Client: This site on a DUF1653 domain-containing protein mixes acidic and basic side chains with exposed nonpolar ones. How does an antibody Fv cover the greasy parts without burying a charge unpartnered?

The target: MEALETDIPIGAIYRHYKGKEYKVLTVGRHSEDLTPYVVYQGLYYCESFGNYPIWVRPLELFLSSVVIDGQEVARFTLTHPPSSANE

The starting design: VH: EVQLVESGGGLVQPGGSLRLSCAASEFTFSKYFMSWVRQAPGKGLEWVSVIYIGGYTYYADSVKGRFTISRDNSKNTLYLQMNSLRAEDTGVYYCARLNSLSFGYWGQGTLVTVSS VL: DIQMTQSPSSLSASVGDRVTITCQASQDIIENLNWYQQKPGKAPKLLIFDADTLHTGVPSRFSASGSGTDFTFTISSLQPEDIATYYCHQYSAHSATFGQGTRLEIK

Predicted complex (target, then binder):
């Protein structure tokens, strides 16, 4: 198993390549297959899923990249590290 | 440009085994999920299996317990071990690299024929 | 499992026509839908990912939209090289589902 769960700073803010922002809340494992998942919260209003919706995705997919205009672009890009000490 | 080349297809009897390989080049193989997708003659696409960077694997119900996906990052090669083959496993098997949630790049496929 | 239903199953159109293909998911999949083109005898190619984002190198006459359960793929001006079967595809962490395909022919 890869040690990817230590590569994501809990509390950090990421921007999706389509522009919406998300805060990483925590990382856990799927209890049946042990796949690491990230729990993250949209920093936007959403009629369909409630404001500031909470999402869950395999950590490796959260950290994956797409190709846009011939360039490899992270699906989520770190924009703000977690606050120090008193977050 | 990304290159994926499948091999190992052929004619095999029901109940037999076959191992497919997919040689990858022109990208950092170890950084990507890899998948197999198959297509029976004259039919649509059917996802078979995926392997994550961390080695987690998932399978379509139709092949679970019979097929094993694996990878060797030192050889830039994806594998599919197919055991207990059935006639309905006949088709072209494509190696695909996932760009996150999509099959961004595909090989040309290798034909597997399961018949007596 | 999520079911993906494409309409129509086949379609004939003339060069220059606007072509529309739809895909319906059996449950809300947000924007987790991709579109592929498969020319006769060839491997599939990714055209559009995440409902509406063009993959690199794809001509601008291809576009798509939708969210939730209803998705639309459009060729704004059909070209002879667009003869192909088109597939929608929903992917999740542990499975993937393709639509049955839409075969497009030129009149």

Consultant: Take it swap by swap. Every structure and binding verdict here comes from computation, not experiment. Numbering is sequential along each chain rather than by an antibody scheme. Binder residues carry VH or VL; the rest are the target's.

Client: VH Y52 rests against the target's E60. How does VH Y52K change affinity?

Consultant: It is predicted to lower it, so the start remains our working design. No reliable pose emerges. Lysine might seem a natural partner for glutamate, but the ring's broad surface probably matters more.

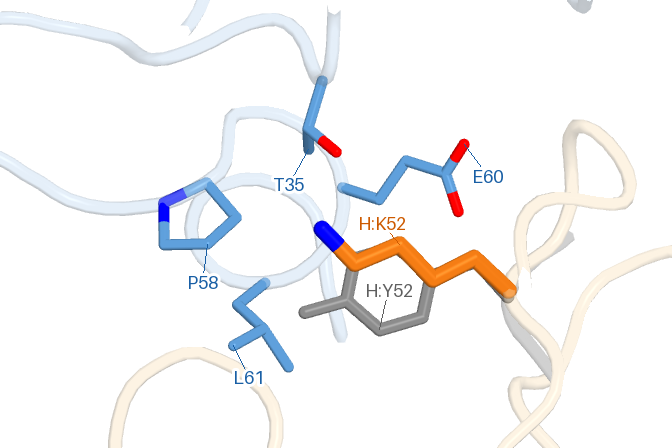
VH Y52K is laid onto the earlier pose near T35, P58, E60 and L61, with the old side chain gray, the new one orange and target residues blue. Here and below, any dashes link polar atoms that lie close in one sampled model; the text counts only contacts that most of the models share.

Client: VH Y56 lies against M1, T35 and P36, while VH N99 grazes S65 and V67. Would VH Y56M with VH N99F make a stronger or weaker binder?

Consultant: Much weaker, by prediction. This candidate has no dependable pose to explain why. Either losing one ring or making room for the other could be costly.

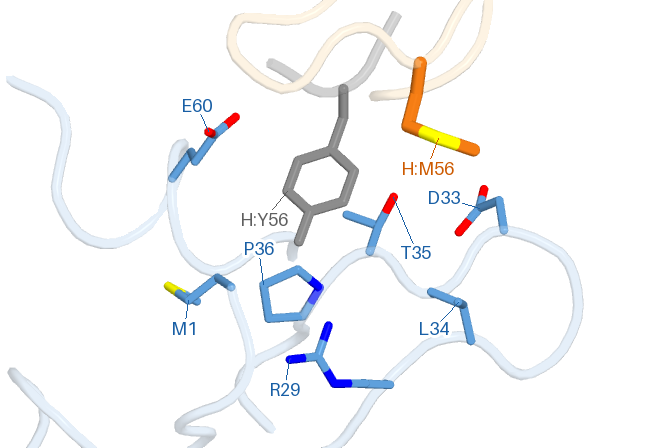
VH Y56M is shown with target residues including M1, T35 and P36.

Client: VH G54 hydrogen-bonds to E60 through its backbone. Explain what VH G54L does to binding.

Consultant: It enhances predicted binding and enters the working design. Leucine keeps the backbone bond and lays its side chain against E60, probably covering surface that glycine cannot.

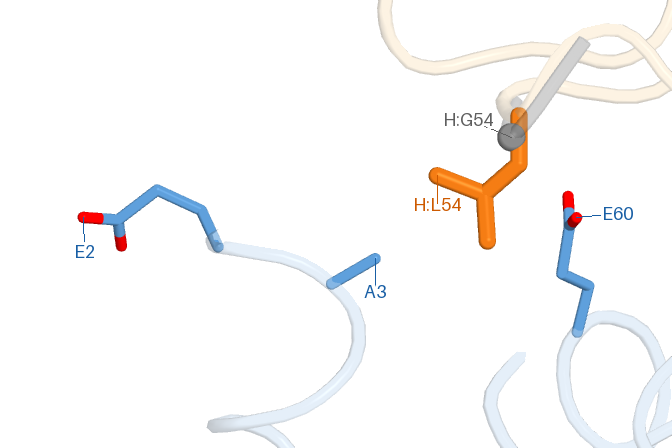
VH G54L is shown near E2, A3 and E60.

Client: VH Y58 hydrogen-bonds to D33 and T35. How does VH Y58R change affinity if VH L54G also takes that leucine off E60?

Consultant: It is expected to lower it sharply. Arginine finds no lasting contact, despite the acid nearby, and glycine keeps only the backbone bond. Hydrogen bonds from VH S100 to S65 and VL H94 to Y37 also disappear. Undoing the leucine likely explains part of the drop, and losing tyrosine's bonds may add to it.

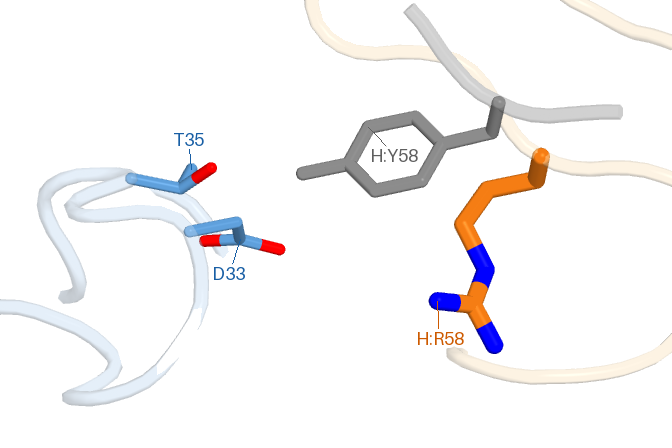
VH Y58R is shown beside D33 and T35.

Client: VH L101 touches L61, and VL I30 sits against the target's F49 and W55. With VH L101E and VL I30L, would you call the result stronger or weaker?

Consultant: Stronger in the model, and both swaps carry forward. Glutamate still touches L61 and adds a salt bridge to R57, while leucine keeps both aromatic contacts. The new charge pair is a plausible cause, though neither swap is seen alone.

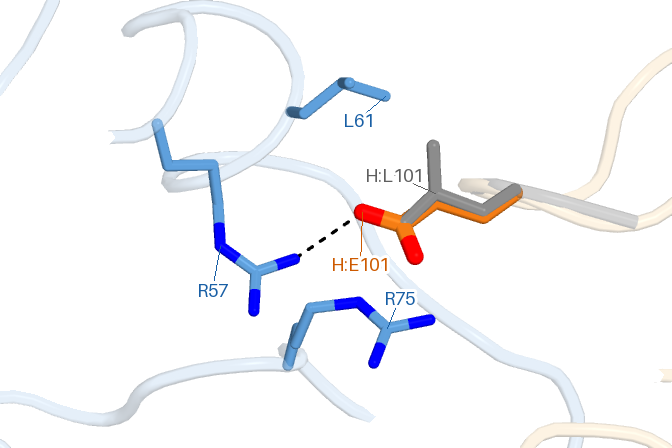
VH L101E is shown with R57, L61 and R75.

Client: VH Y52 meets E60, and VH L54 now touches M1, L4 and E60. Explain what VH Y52W with VH L54A does.

Consultant: It leaves predicted binding about unchanged, so the working design stands. Tryptophan spreads across T35, P58 and E60, but alanine retains only the backbone bond to E60, and VH Y56 loses a hydrogen bond to R29. The gains and losses may cancel.

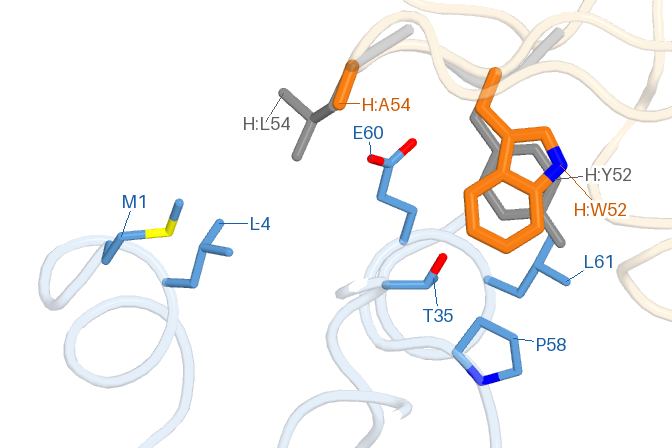
VH Y52W and VH L54A are shown among M1, L4, T35, P58, E60 and L61.

Client: VL E31 forms a salt bridge with K18. VL D50 forms one with R75, hydrogen-bonds to Y17 and has a backbone bond with K18. How do VL E31D and VL D50G change affinity?

Consultant: Computed affinity falls steeply. The shorter acid still reaches K18, but glycine keeps only the backbone bond, and VL T53 also loses its hydrogen bond to Y17. VH E101 picks up a salt bridge to R75, so I suspect the neglect of Y17, without being able to separate the swaps.

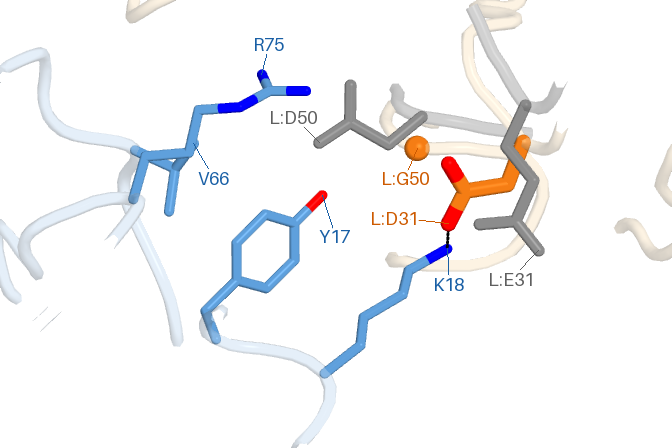
VL D50G and VL E31D are shown with Y17, K18, V66 and R75.

Client: VH R97 only brushes E72, and VL D28 leans on the target's F49. Stronger or weaker with VH R97M and VL D28N?

Consultant: Far weaker, the prediction says. Asparagine still meets F49, and methionine has no persistent partner. These small contact changes don't explain the loss. Perhaps the arginine supports the shape of CDR-H3 from its base.

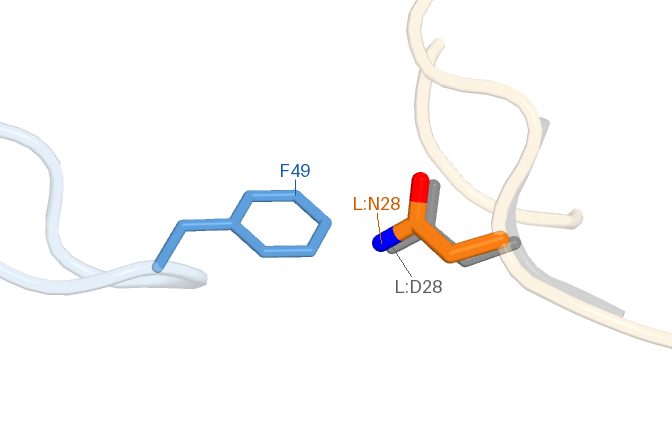
VL D28N is shown beside the target's F49.

Client: VH F33 covers E60 and L61, and VL D50 holds Y17, K18 and R75. Explain the effect of VH F33M with VL D50Y.

Consultant: Modelled binding stays comparable, and neither is kept. Methionine touches only L61. Tyrosine keeps the backbone bond and lies along H16, Y17 and K18, while VH E101 pairs with R75. VH Y52 and VH I53 also gain contact with P58 and E60, respectively. Added packing may offset the aspartate's lost bonds.

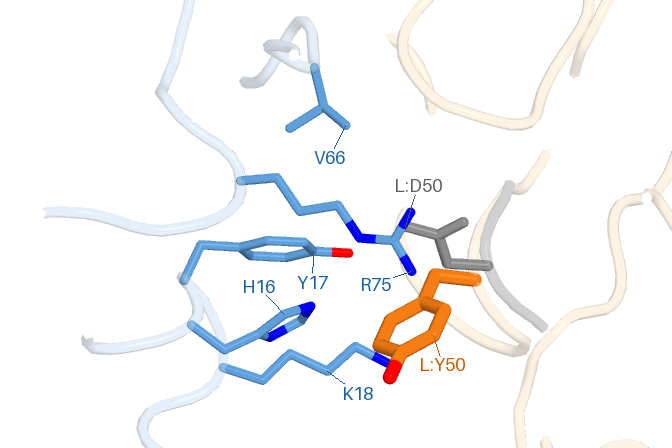
VL D50Y is shown with H16, Y17, K18, V66 and R75.

Client: In CDR-L3, VL A93 touches P58 and VL H94 hydrogen-bonds to Y37. How do VL A93P and VL H94K change affinity?

Consultant: They are predicted to raise it, and this candidate becomes the working design. Proline meets both P58 and L61, and lysine trades the Y37 bond for a salt bridge with D33. VH F33 gains S64 and VH Y52 gains L61, though VH Y56 loses its bond to R29. A stiffer loop and the charge pair could both contribute.

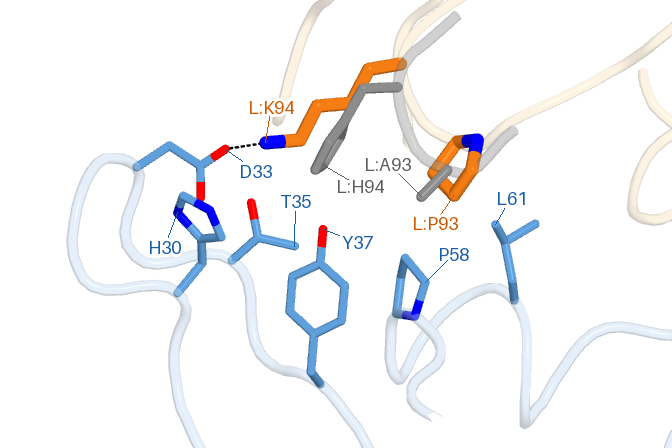
VL H94K and VL A93P are shown among H30, D33, T35, Y37, P58 and L61.

Client: VH I53 has a backbone bond to E60, and VL P93 has those P58 and L61 contacts. Would VH I53H with VL P93V be stronger or weaker?

Consultant: Much weaker, as modelled. Histidine hydrogen-bonds to E60, and valine touches Y37 and P58 but not L61. VL T56 gains V67, yet VH F33 leaves S64, and the bonds from VH Y56 to L34's backbone and VL T53 to Y17 vanish. Such scattered losses suggest the whole Fv sits differently.

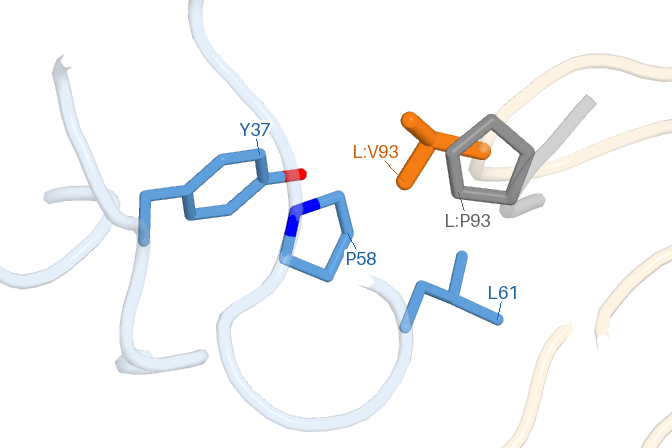
VL P93V is shown with Y37, P58 and L61.

Client: VH Y32 hydrogen-bonds to E72. Explain what VH Y32H does alongside that same VH I53H next to E60.

Consultant: The pair impairs predicted binding. VH H53 keeps the backbone bond and adds another to E60, but VH H32 hardly reaches E72, and VH Y56 again loses L34's backbone. Histidine may be too short to replace the tyrosine, though VH I53H, present in both candidates, could share the blame.

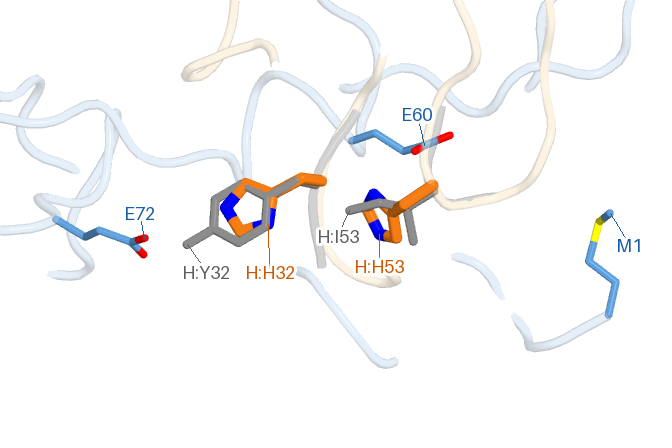
VH I53H and VH Y32H are shown with M1, E60 and E72.

Client: VL T53 hydrogen-bonds to Y17, while VL Y91 has no regular target contact. How do VL T53V and VL Y91F change affinity?

Consultant: They raise computed affinity, and both join the working design. Valine rests on Y17 and phenylalanine reaches L61. VH E101 gains contact with R75, while VH S100 loses its backbone bond to S65. Each swap removes a hydroxyl, which may make burial against these nonpolar surfaces cheaper.

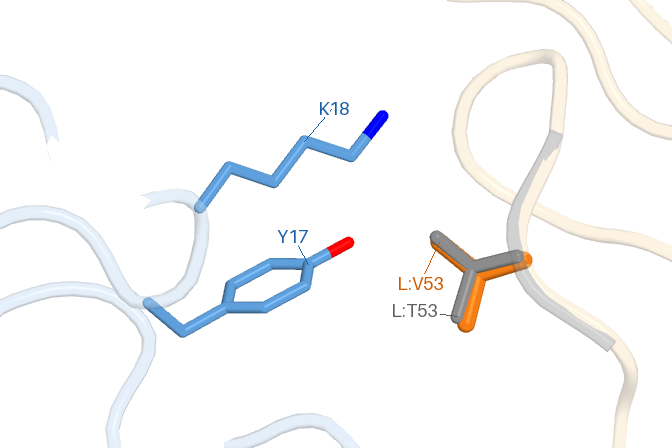
VL T53V is shown beside Y17 and K18.

Client: VL D50 still bonds with Y17, K18 and R75. If VL D50E were made alone, stronger or weaker?

Consultant: Weaker is the prediction. Glutamate keeps all those bonds and presses against K18, and VH N99 gains contacts with V66 and V67, but VL V53 comes off Y17. The extra methylene probably disturbs the local fit even though the charge is unchanged.

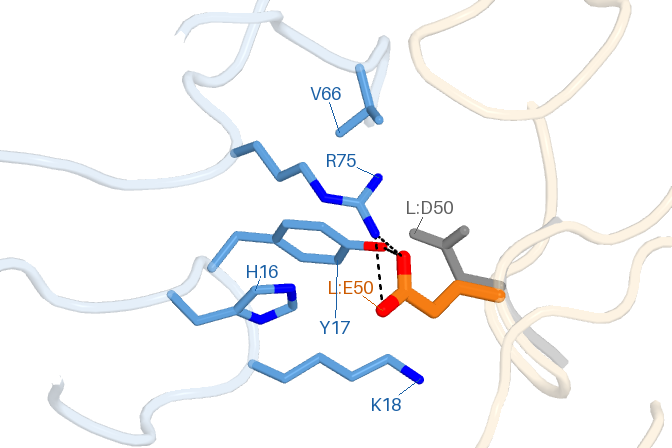
VL D50E is shown with H16, Y17, K18, V66 and R75.

Client: VL L30 lies on the target's F49 and W55. Explain what VL L30D does together with VL D50L, which replaces the partner of Y17 and R75.

Consultant: They severely impair predicted binding, and no trustworthy pose remains. Chemistry suggests a double mismatch, with a charge set against aromatic rings and a hydrocarbon facing arginine.

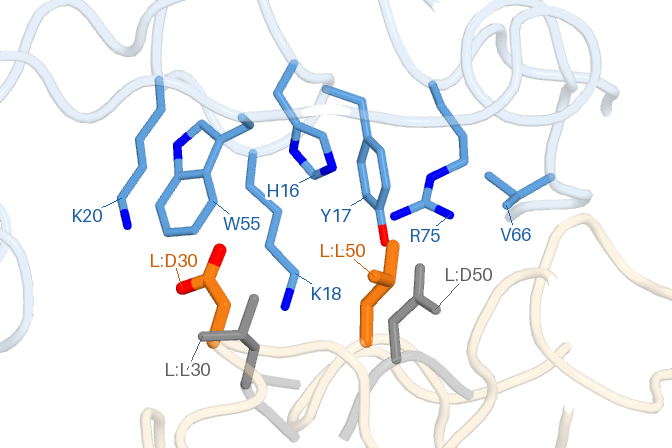
VL D50L and VL L30D are shown with target residues including Y17, K18, W55 and R75.

Client: The framework residue VL F49 touches V66. How does VL F49S change affinity, combined with VL L30N at the target's F49 and W55?

Consultant: It is expected to lower it greatly. Asparagine only skims the two rings, and serine holds no consistent contact. Both swaps put polar groups where nonpolar ones fitted, which likely leaves greasy surface uncovered.

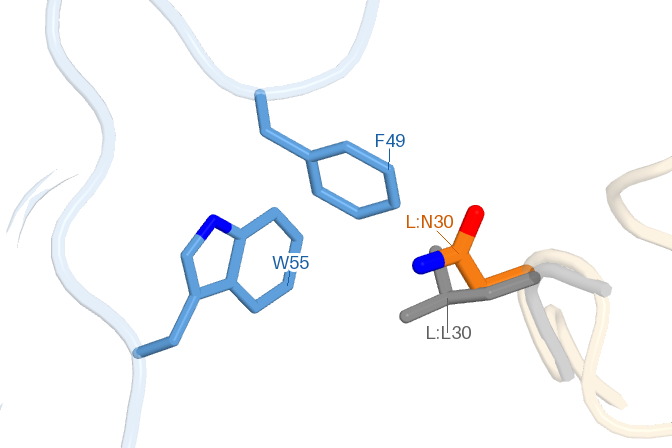
VL L30N is shown beside the target's F49 and W55.

Client: Which design comes out best overall?

Consultant: The working design carrying VH G54L and VH L101E, with VL I30L, VL T53V, VL Y91F, VL A93P and VL H94K. It is predicted to bind far better than the start, with a confidently modelled interface.

Its sequence: VH: EVQLVESGGGLVQPGGSLRLSCAASEFTFSKYFMSWVRQAPGKGLEWVSVIYILGYTYYADSVKGRFTISRDNSKNTLYLQMNSLRAEDTGVYYCARLNSESFGYWGQGTLVTVSS VL: DIQMTQSPSSLSASVGDRVTITCQASQDILENLNWYQQKPGKAPKLLIFDADVLHTGVPSRFSASGSGTDFTFTISSLQPEDIATYYCHQFSPKSATFGQGTRLEIK

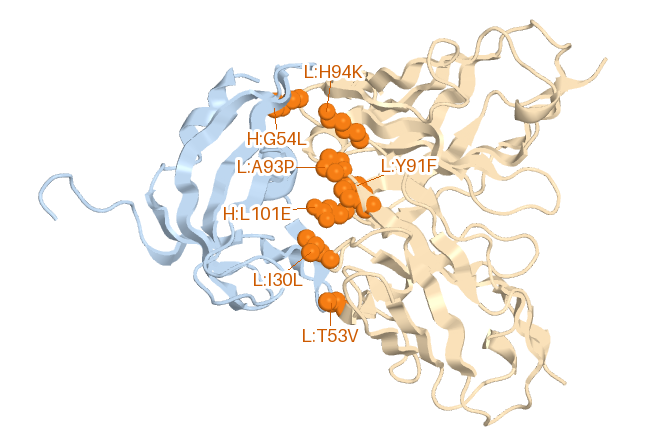
The whole final complex is shown with the target pale blue, the binder pale orange and side chains that differ from the start as orange spheres.

Client: So what does this target want from a binder?

Consultant: The predictions favor nonpolar cover around P58, E60 and L61, from VH F33, VH Y52, VH L54, VL F91 and VL P93, with the CDR-H2 backbone hydrogen-bonding to E60. They also favor hydrophobic side chains at VL 30 against the target's F49 and W55, at VL 49 against V66, and at VL 53 against Y17.

Around these, they favor matched charges: VH E101 for R57, VL K94 for D33, VL E31 and VL D52 for K18, and VL D50 for R75. At VL 50, aspartate beats glutamate, though tyrosine is tolerated in one pairing. Hydroxyl-bearing residues supply further hydrogen bonds, from VH Y32 to E72, VH Y56 to L34, VH Y58 to D33 and T35, and VH S100 to S64 and R75.

They discourage polar swaps on the greasy patches, trading CDR-H2 tyrosines for positive charges merely because an acid is near, and assuming that a residue with little contact, like VH R97, is free to change. Most swaps come in pairs, so the firmest predicted preferences are leucine over glycine at VH 54, tyrosine over lysine at VH 52, and the shorter acid at VL 50.